The target is a LysR family transcriptional regulator from Candidatus Altarchaeota.

Target sequence: MKPRARIWIEDRGKPLFGDGKIALLETIEWFGSMNRAAQEFGMSYLHAQKKIKTLEKRLGVKLVETTVGGKHGGGSKLTGKGRRLIKNYKKFRDEVDAVMQKMWDLLLQRRASPSL

Starting nanobody, numbered sequentially along the chain: QVQLQESGGGLVQAGSSLRLACAATGSISSINLMGWYRQAPGKQRGMVAIIISDYFTNYADSVKGRFTISRDNAKNTVYLQMNSLKPEDTATYYCHAVVRPRSSSSSLGEAYWGQGTQVTVSS

Predicted structure:
Amino acid sequence: MKPRARIWIEDRGKPLFGDGKIALLETIEWFGSMNRAAQEFGMSYLHAQKKIKTLEKRLGVKLVETTVGGKHGGGSKLTGKGRRLIKNYKKFRDEVDAVMQKMWDLLLQRRASPSL
Amino acid sequence: QVQLQESGGGLVQAGSSLRLACAATGSISSINLMGWYRQAPGKQRGMVAIIISDYFTNYADSVKGRFTISRDNAKNTVYLQMNSLKPEDTATYYCHAVVRPRSSSSSLGEAYWGQGTQVTVSS
Repeated sequence: MKPRARIWIEDRGKPLFGDGKIALLETIEWFGSMNRAAQEFGMSYLHAQKKIKTLEKRLGVKLVETTVGGKHGGGSKLTGKGRRLIKNYKKFRDEVDAVMQKMWDLLLQRRASPSL
Repeated sequence: QVQLQESGGGLVQAGSSLRLACAATGSISSINLMGWYRQAPGKQRGMVAIIISDYFTNYADSVKGRFTISRDNAKNTVYLQMNSLKPEDTATYYCHAVVRPRSSSSSLGEAYWGQGTQVTVSS
């Protein structure tokens, strides 16, 4: 048996972001393109853009820079704050998973499969 | 340098199950995304399922509840468990990965594709 959890961040009682939006941002950074990242998620460019713009508006910061002109796919990359958000969320997620596993082992695994 | 090696395709009857596997090998610095795409005759290649790191999965609507993607990071291998197969699932299934090769001078990921494995589901 292994504990699992779905985690998201709320602001003012409404979901703000979680694994999905962080994964989308990470994929934008990996491709240098929001359009190519959207394709990997099986969603339209417009849908991906709306998700990111809504998050930026609610946070009050820019997470993605779009370079106009020259480059194919309209060049997109994360801002410094975007990269920090990903880094910090992933660390937060890892620490939560580790604590969850520890508490499962200490409190529930032992009671579900008792040994003396 | 980077290669994707697929296995597990075949011919099955509707309602059956198959498990696809794909290993990424070669000079790999890191892997962001692994997944499966498929292409039926006369159609465009489309996403079936992706997994990013260990925490995010996404599925095409047509396979939700029937297909499960999983990943073994120690082996750089992605799996697709396909249950309750339908004739509409008949396609060539391509392994897909976004990888930073060890020798790359760019920090950007590069997309890689397997050669494809045929899945045929008869009525």

Every structure and outcome here is a prediction, and none rests on a binding measurement.

## Design 1

What do the binder mutations Ile31→Asn/Leu33→Glu/Asn58→Tyr do? In silico, the design greatly underperforms the starting nanobody, which remains the template, the best design so far. No reliable pose emerges. In the template, Leu33 of CDR1 rests against target Glu40, so a glutamate there may be repelled. Binder Ile31 and Asn58 only graze the target.

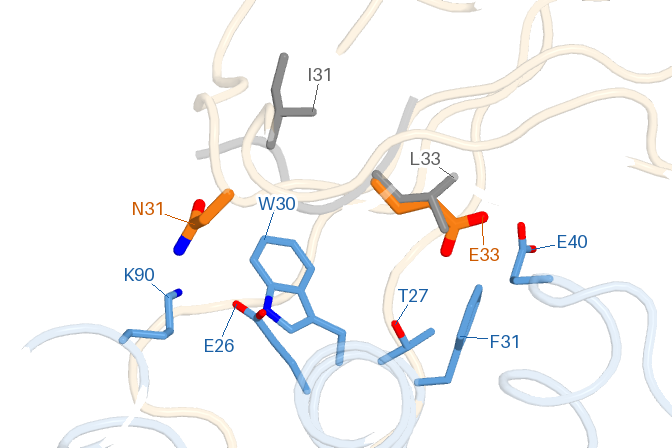
Leu33→Glu/Ile31→Asn laid onto the template's pose near target Trp30 and Glu40, with old side chains gray, new ones orange and target residues blue. Dashes in these pictures mark polar contacts in a single prediction; only those that persist from model to model count as bonds in the text.

## Design 2

How does Tyr55→Asn/Arg100→Tyr fare? It is expected to reduce affinity sharply, and the binder cannot be placed with confidence. The template's Tyr55, in CDR2, lies against target Asp19 and Ala23 and hydrogen-bonds to Glu26, while its Arg100, in CDR3, meets target Trp30. Asparagine is probably too short to replace tyrosine, though either mutation could be responsible.

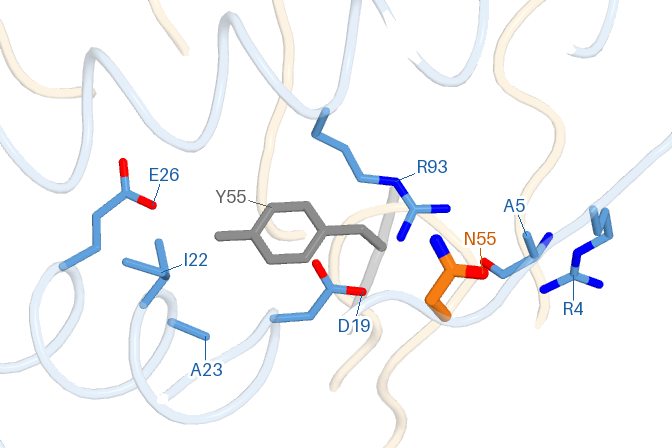
Tyr55→Asn beside target Asp19, Ala23 and Glu26.

## Design 3

What follows from Leu33→Phe/Phe56→Pro/Val98→Ile? This design underperforms in silico, and its pose shifts. Phe56 in CDR2 covers target Asp19, Gly20, Ala23 and Phe41, whereas proline finds no lasting contact. Binder position 33 moves from target Glu40 to Phe41, and position 98 from target Phe31 to Glu26. Losing the broad ring at 56 is one plausible cause.

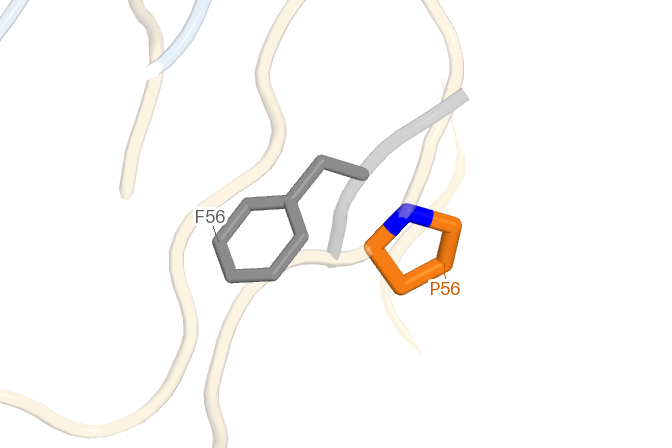
Phe56→Pro, with the old binder laid onto the new pose.

## Design 4

Does Ile50→Phe/Phe56→Met make a difference? Predicted affinity is about unchanged, and the template stays. Binder Phe50 settles against target Phe41, while Met56 reaches target Asp19, Ile22, Ala23 and Tyr89. Binder Ile52 leaves target Phe41, and Tyr55 trades its bond to target Glu26 for contact with Arg93. Gains and losses may cancel.

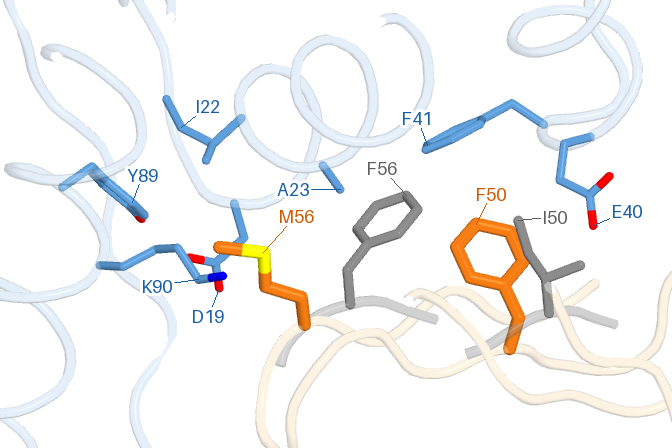
Phe56→Met/Ile50→Phe with target Ile22, Phe41 and Tyr89.

## Design 5

What about Ile31→Ala/Ile52→Lys? The pair is expected to reduce affinity. Lys52 in CDR2 keeps contact with target Ala23 and forms a salt bridge with Glu26, but leaves Phe41. Binder Tyr55 again exchanges target Glu26 for Arg93, and position 31 stays marginal. The salt bridge may not repay the cost of putting a charge in a nonpolar site.

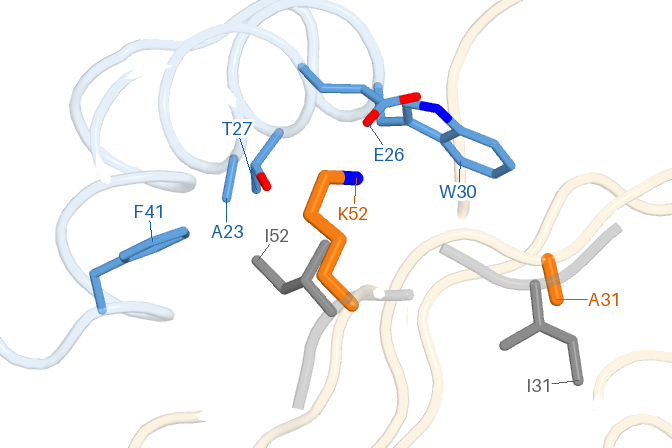
Ile52→Lys/Ile31→Ala near target Ala23, Glu26 and Trp30.

## Design 6

How does Ile52→Gly/Tyr55→Phe compare? It underperforms by a wide margin in silico, without a dependable pose. Glycine removes the side chain that meets target Ala23 and Phe41, and phenylalanine lacks the hydroxyl that bonds to target Glu26. Together they may loosen CDR2's hold.

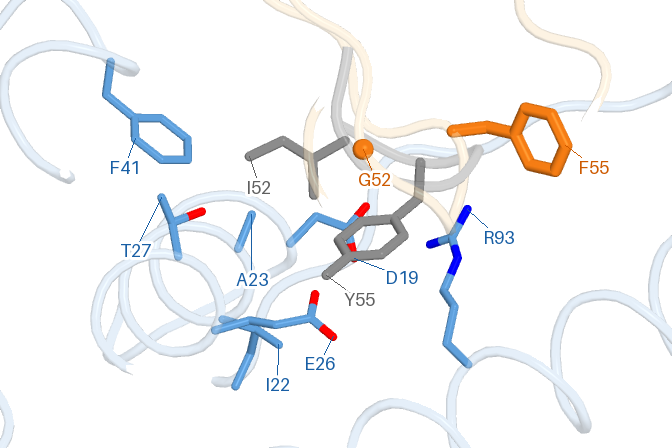
Tyr55→Phe/Ile52→Gly with target Ala23, Glu26 and Phe41.

## Design 7

What is the effect of Ile50→Glu/Gly109→Ser? Reduced affinity is expected, and the binding geometry is uncertain. In the template, Ile50 brushes target Glu40 and Phe41, and Gly109 of CDR3 makes a backbone-to-backbone hydrogen bond with target Trp30. As in design 1, an acid near target Glu40 could be unfavorable.

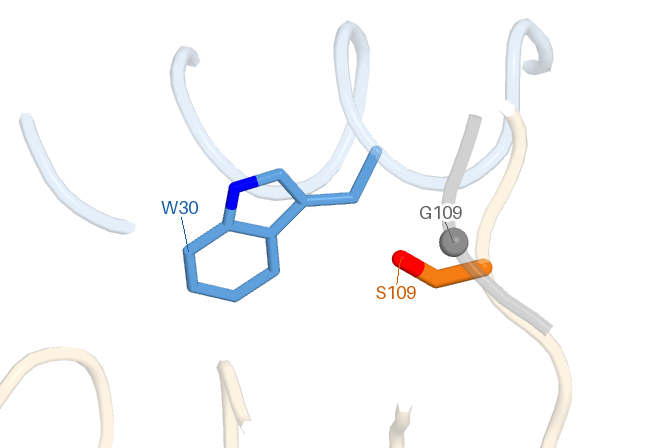
Gly109→Ser next to target Trp30.

## Design 8

What happens with Ser53→Glu/Arg100→Lys? The design outperforms the template in silico and replaces it. Ser53 in CDR2 hardly reaches the target, but the longer glutamate forms a salt bridge with target Lys90, which may outweigh the like charge of nearby Glu26. Binder Lys100 retains arginine's contact with target Trp30. Neither mutation is tested alone.

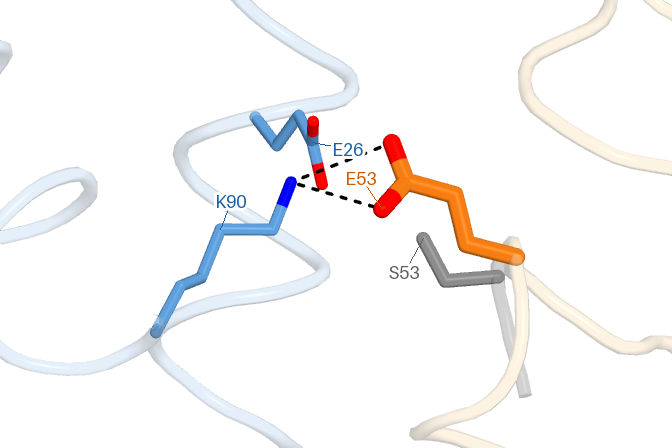
Ser53→Glu with target Glu26 and Lys90.

## Design 9

How does the template respond to Ser30→Asp/Leu108→Ile? These mutations are expected to reduce affinity. Both binder positions go from glancing to closer contact, Asp30 in CDR1 with target Trp30 and Ile108 in CDR3 with target Phe31. The contacts do not explain the decline.

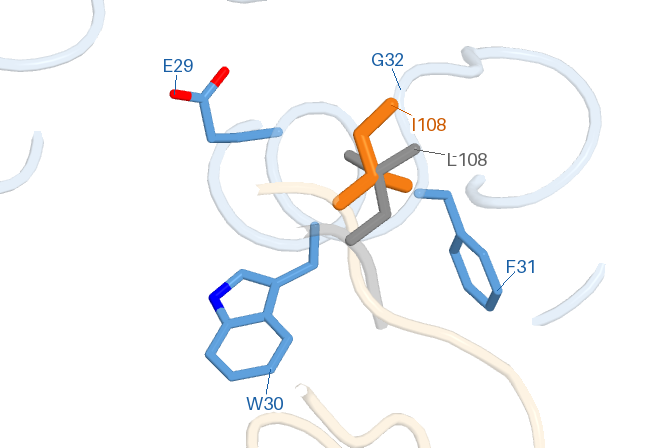
Leu108→Ile beside target Glu29, Trp30, Phe31 and Gly32.

## Design 10

Where does Asn32→Arg/Ile52→Val/Ser103→Gly lead? It is expected to enhance affinity, and all three mutations enter the template. Arg32 in CDR1 stays on target Trp30, Val52 keeps target Ala23 while exchanging Phe41 for Trp30, and binder position 103 has no stable contact before or after.

Elsewhere, binder Ile50 replaces His96 in packing against target Glu40, binder Glu53 replaces Lys100 against target Trp30, and Tyr55 bonds to the backbone of target Ala23. A better fit around the tryptophan may contribute.

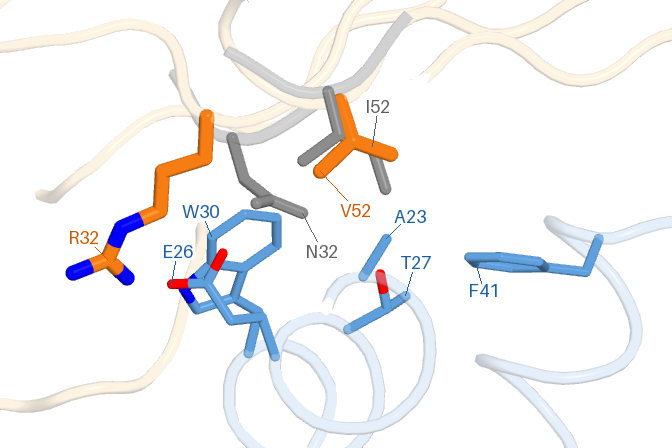
Ile52→Val/Asn32→Arg near target Ala23, Trp30 and Phe41.

## Design 11

What comes of Tyr55→Phe/Ser107→Trp? In silico, it underperforms. Binder Phe55 keeps target Asp19 and Ala23 and adds Ile22, but loses Arg93 and the hydrogen bonds to Glu26 and the Ala23 backbone. Trp107 in CDR3 still touches target Glu29 without serine's hydrogen bond. The lost polar contacts are a likely cost.

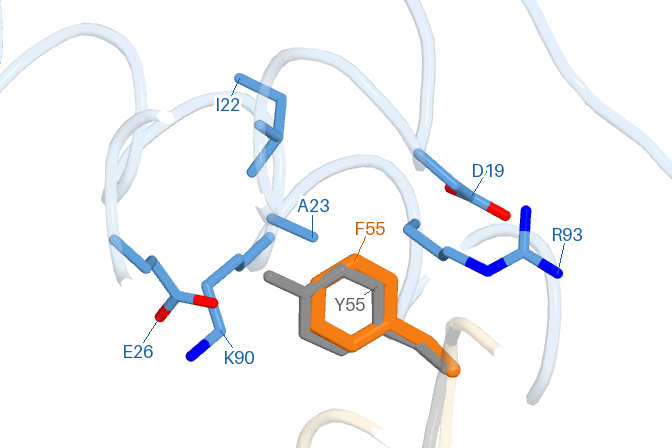
Tyr55→Phe with target Ala23, Glu26 and Arg93.

## Design 12

And Arg32→Met/Asn58→Tyr? The expected effect is reduced affinity. Binder Met32 still meets target Trp30. Asn58 in CDR2 now hydrogen-bonds to the backbone of target Phe41, and tyrosine offers only packing in its place, perhaps a poor exchange. Binder His96 takes over Ile50's packing against target Glu40, and Ser107 no longer nestles against target Glu29.

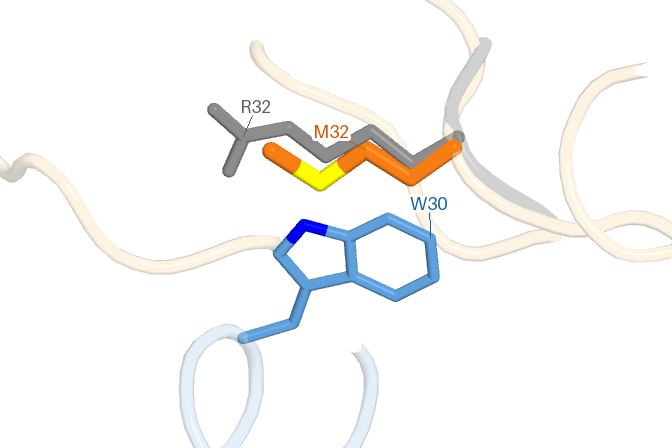
Arg32→Met beside target Trp30.

## Design 13

How does Tyr55→Pro/Leu108→Trp turn out? It heavily underperforms in silico, yielding no trustworthy pose. Proline removes the ring and hydroxyl that engage target Asp19, Ala23, Glu26 and Arg93, and may distort CDR2. Binder Leu108 only skims target Glu29 through Gly32, and the bulkier tryptophan's role is unclear.

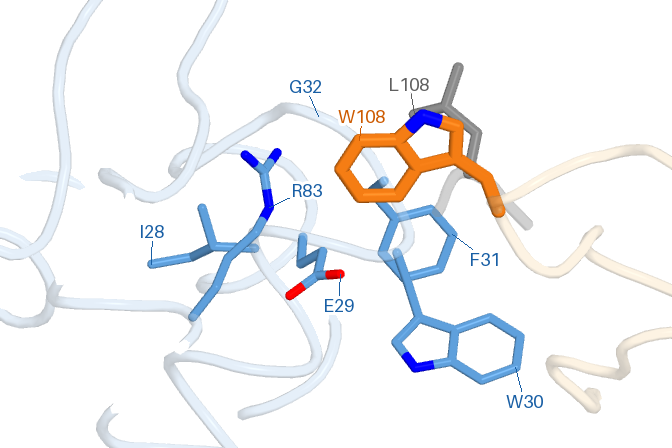
Leu108→Trp near target Glu29, Trp30, Phe31 and Arg83.

## Design 14

What does Arg102→Pro/Gly109→Val do in CDR3? Enhanced affinity is expected, and this design becomes the template. Binder Val109 exchanges glycine's backbone hydrogen bond for packing against target Trp30 and Phe31, rings that should suit a nonpolar side chain. Pro102, like the arginine it replaces, makes no persistent contact but may stiffen the loop.

Framework Tyr37 shifts its hydrogen bond to the backbone of target Glu40, and binder Met47 reaches target Gly42. Binder His96 replaces Ile50 against target Glu40, while Ser107 loses its packing with target Glu29.

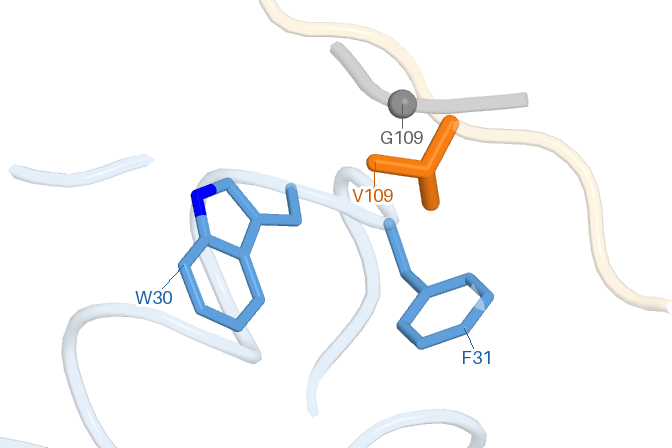
Gly109→Val with target Trp30 and Phe31.

## Design 15

Does Val98→Thr/Leu108→Val matter? The design underperforms the template in silico. Binder Thr98 still contacts target Phe31 but replaces a methyl with a hydroxyl, probably a poorer neighbor for the ring. Binder Val108 also gives up leucine's faint contact with target Trp30.

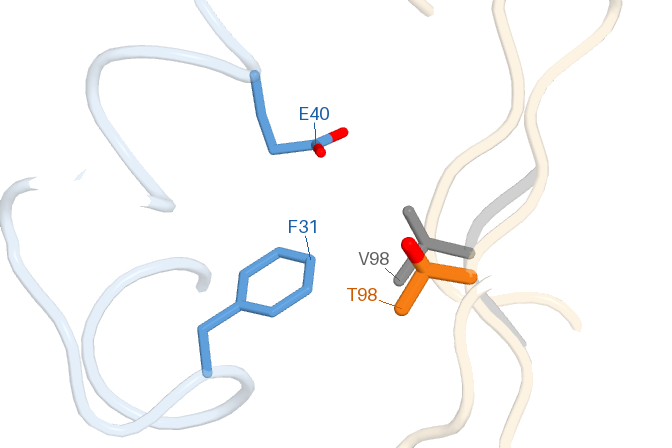
Val98→Thr beside target Phe31 and Glu40.

## Design 16

What results from Phe56→Leu/Val98→Phe? It is expected to reduce affinity greatly. Binder Leu56 loses target Asp19, while Phe98 spans target Phe31 and Glu40. Neighboring contacts rearrange: binder Met47 leaves target Gly42, Ile50 moves from target Phe41 to Glu40, and Tyr37 returns to that glutamate's side chain. Extra bulk at 98 may disturb the fit.

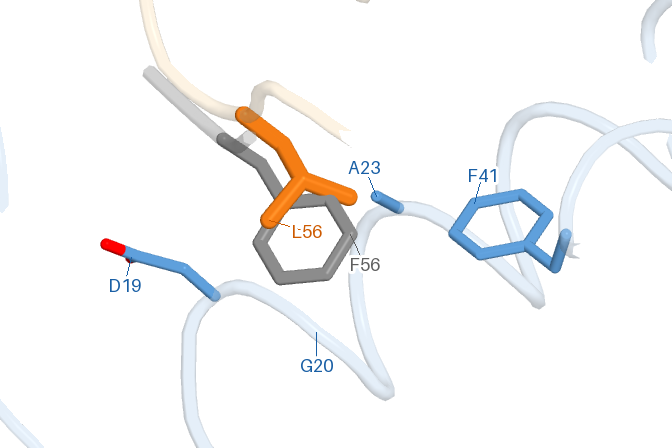
Phe56→Leu with target Asp19, Gly20, Ala23 and Phe41.

## Design 17

What if Arg32→Asn/Glu53→Ser restores two starting residues? The result underperforms in silico. Binder Asn32 still meets target Trp30, but Ser53 only grazes that ring and loses the salt bridge to target Lys90. Binder Tyr55 shifts its packing from target Arg93 to Glu26. With design 8, this suggests that Glu53 helps, without isolating it.

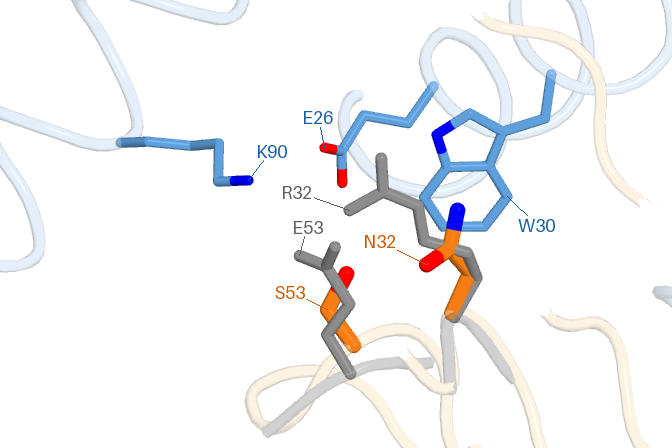
Glu53→Ser/Arg32→Asn near target Glu26, Trp30 and Lys90.

## Design 18

How does Tyr55→Trp/Phe56→Leu perform? A large reduction in affinity is expected. Binder Trp55 keeps target Asp19 and Ala23 but loses Arg93 and the hydrogen bond to Glu26. Leu56 touches the same target residues as phenylalanine, though it may fit them less well, since both designs carrying it fare very poorly.

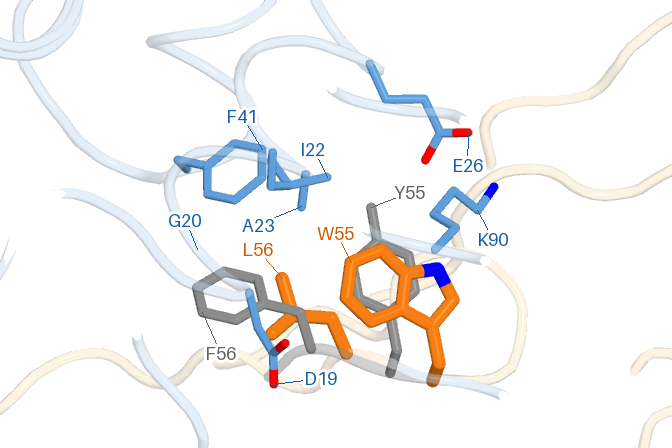
Tyr55→Trp/Phe56→Leu with target Asp19, Ala23, Glu26 and Phe41.

## What the target wants

Design 14 is the best overall and far outperforms the start in silico. It carries Asn32→Arg/Ile52→Val/Ser53→Glu/Arg100→Lys/Arg102→Pro/Ser103→Gly/Gly109→Val, and its interface is predicted with confidence.

Final sequence: QVQLQESGGGLVQAGSSLRLACAATGSISSIRLMGWYRQAPGKQRGMVAIIVEDYFTNYADSVKGRFTISRDNAKNTVYLQMNSLKPEDTATYYCHAVVKPPGSSSSLVEAYWGQGTQVTVSS

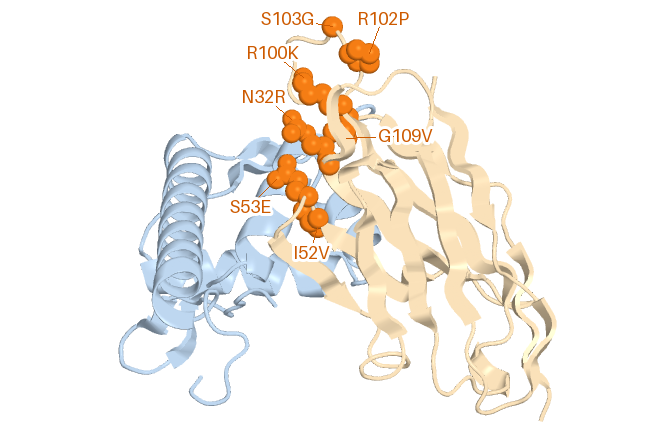
The final complex, with the target pale blue, the binder pale orange and side chains that differ from the start as orange spheres.

The predictions favor a CDR2 that covers the target helix bearing Asp19, Ala23 and Glu26. That means tyrosine at binder position 55 for both ring and hydroxyl, phenylalanine at 56 (methionine is tolerated alongside Phe50), and a small branched nonpolar residue at 52. Glutamate at 53 pairs with target Lys90.

Around target Trp30 and Phe31, they favor binder Arg32 and compact valines at 98 and 109. Binder Tyr37, His96 and Asn58 supply hydrogen bonds to target Glu40 and Phe41.

They disfavor acids at binder positions 33 and 50, lysine or glycine at 52, every tested replacement of Tyr55, proline or leucine at 56, and polar or larger residues at 98. Because the mutations always come in groups, each preference remains an inference.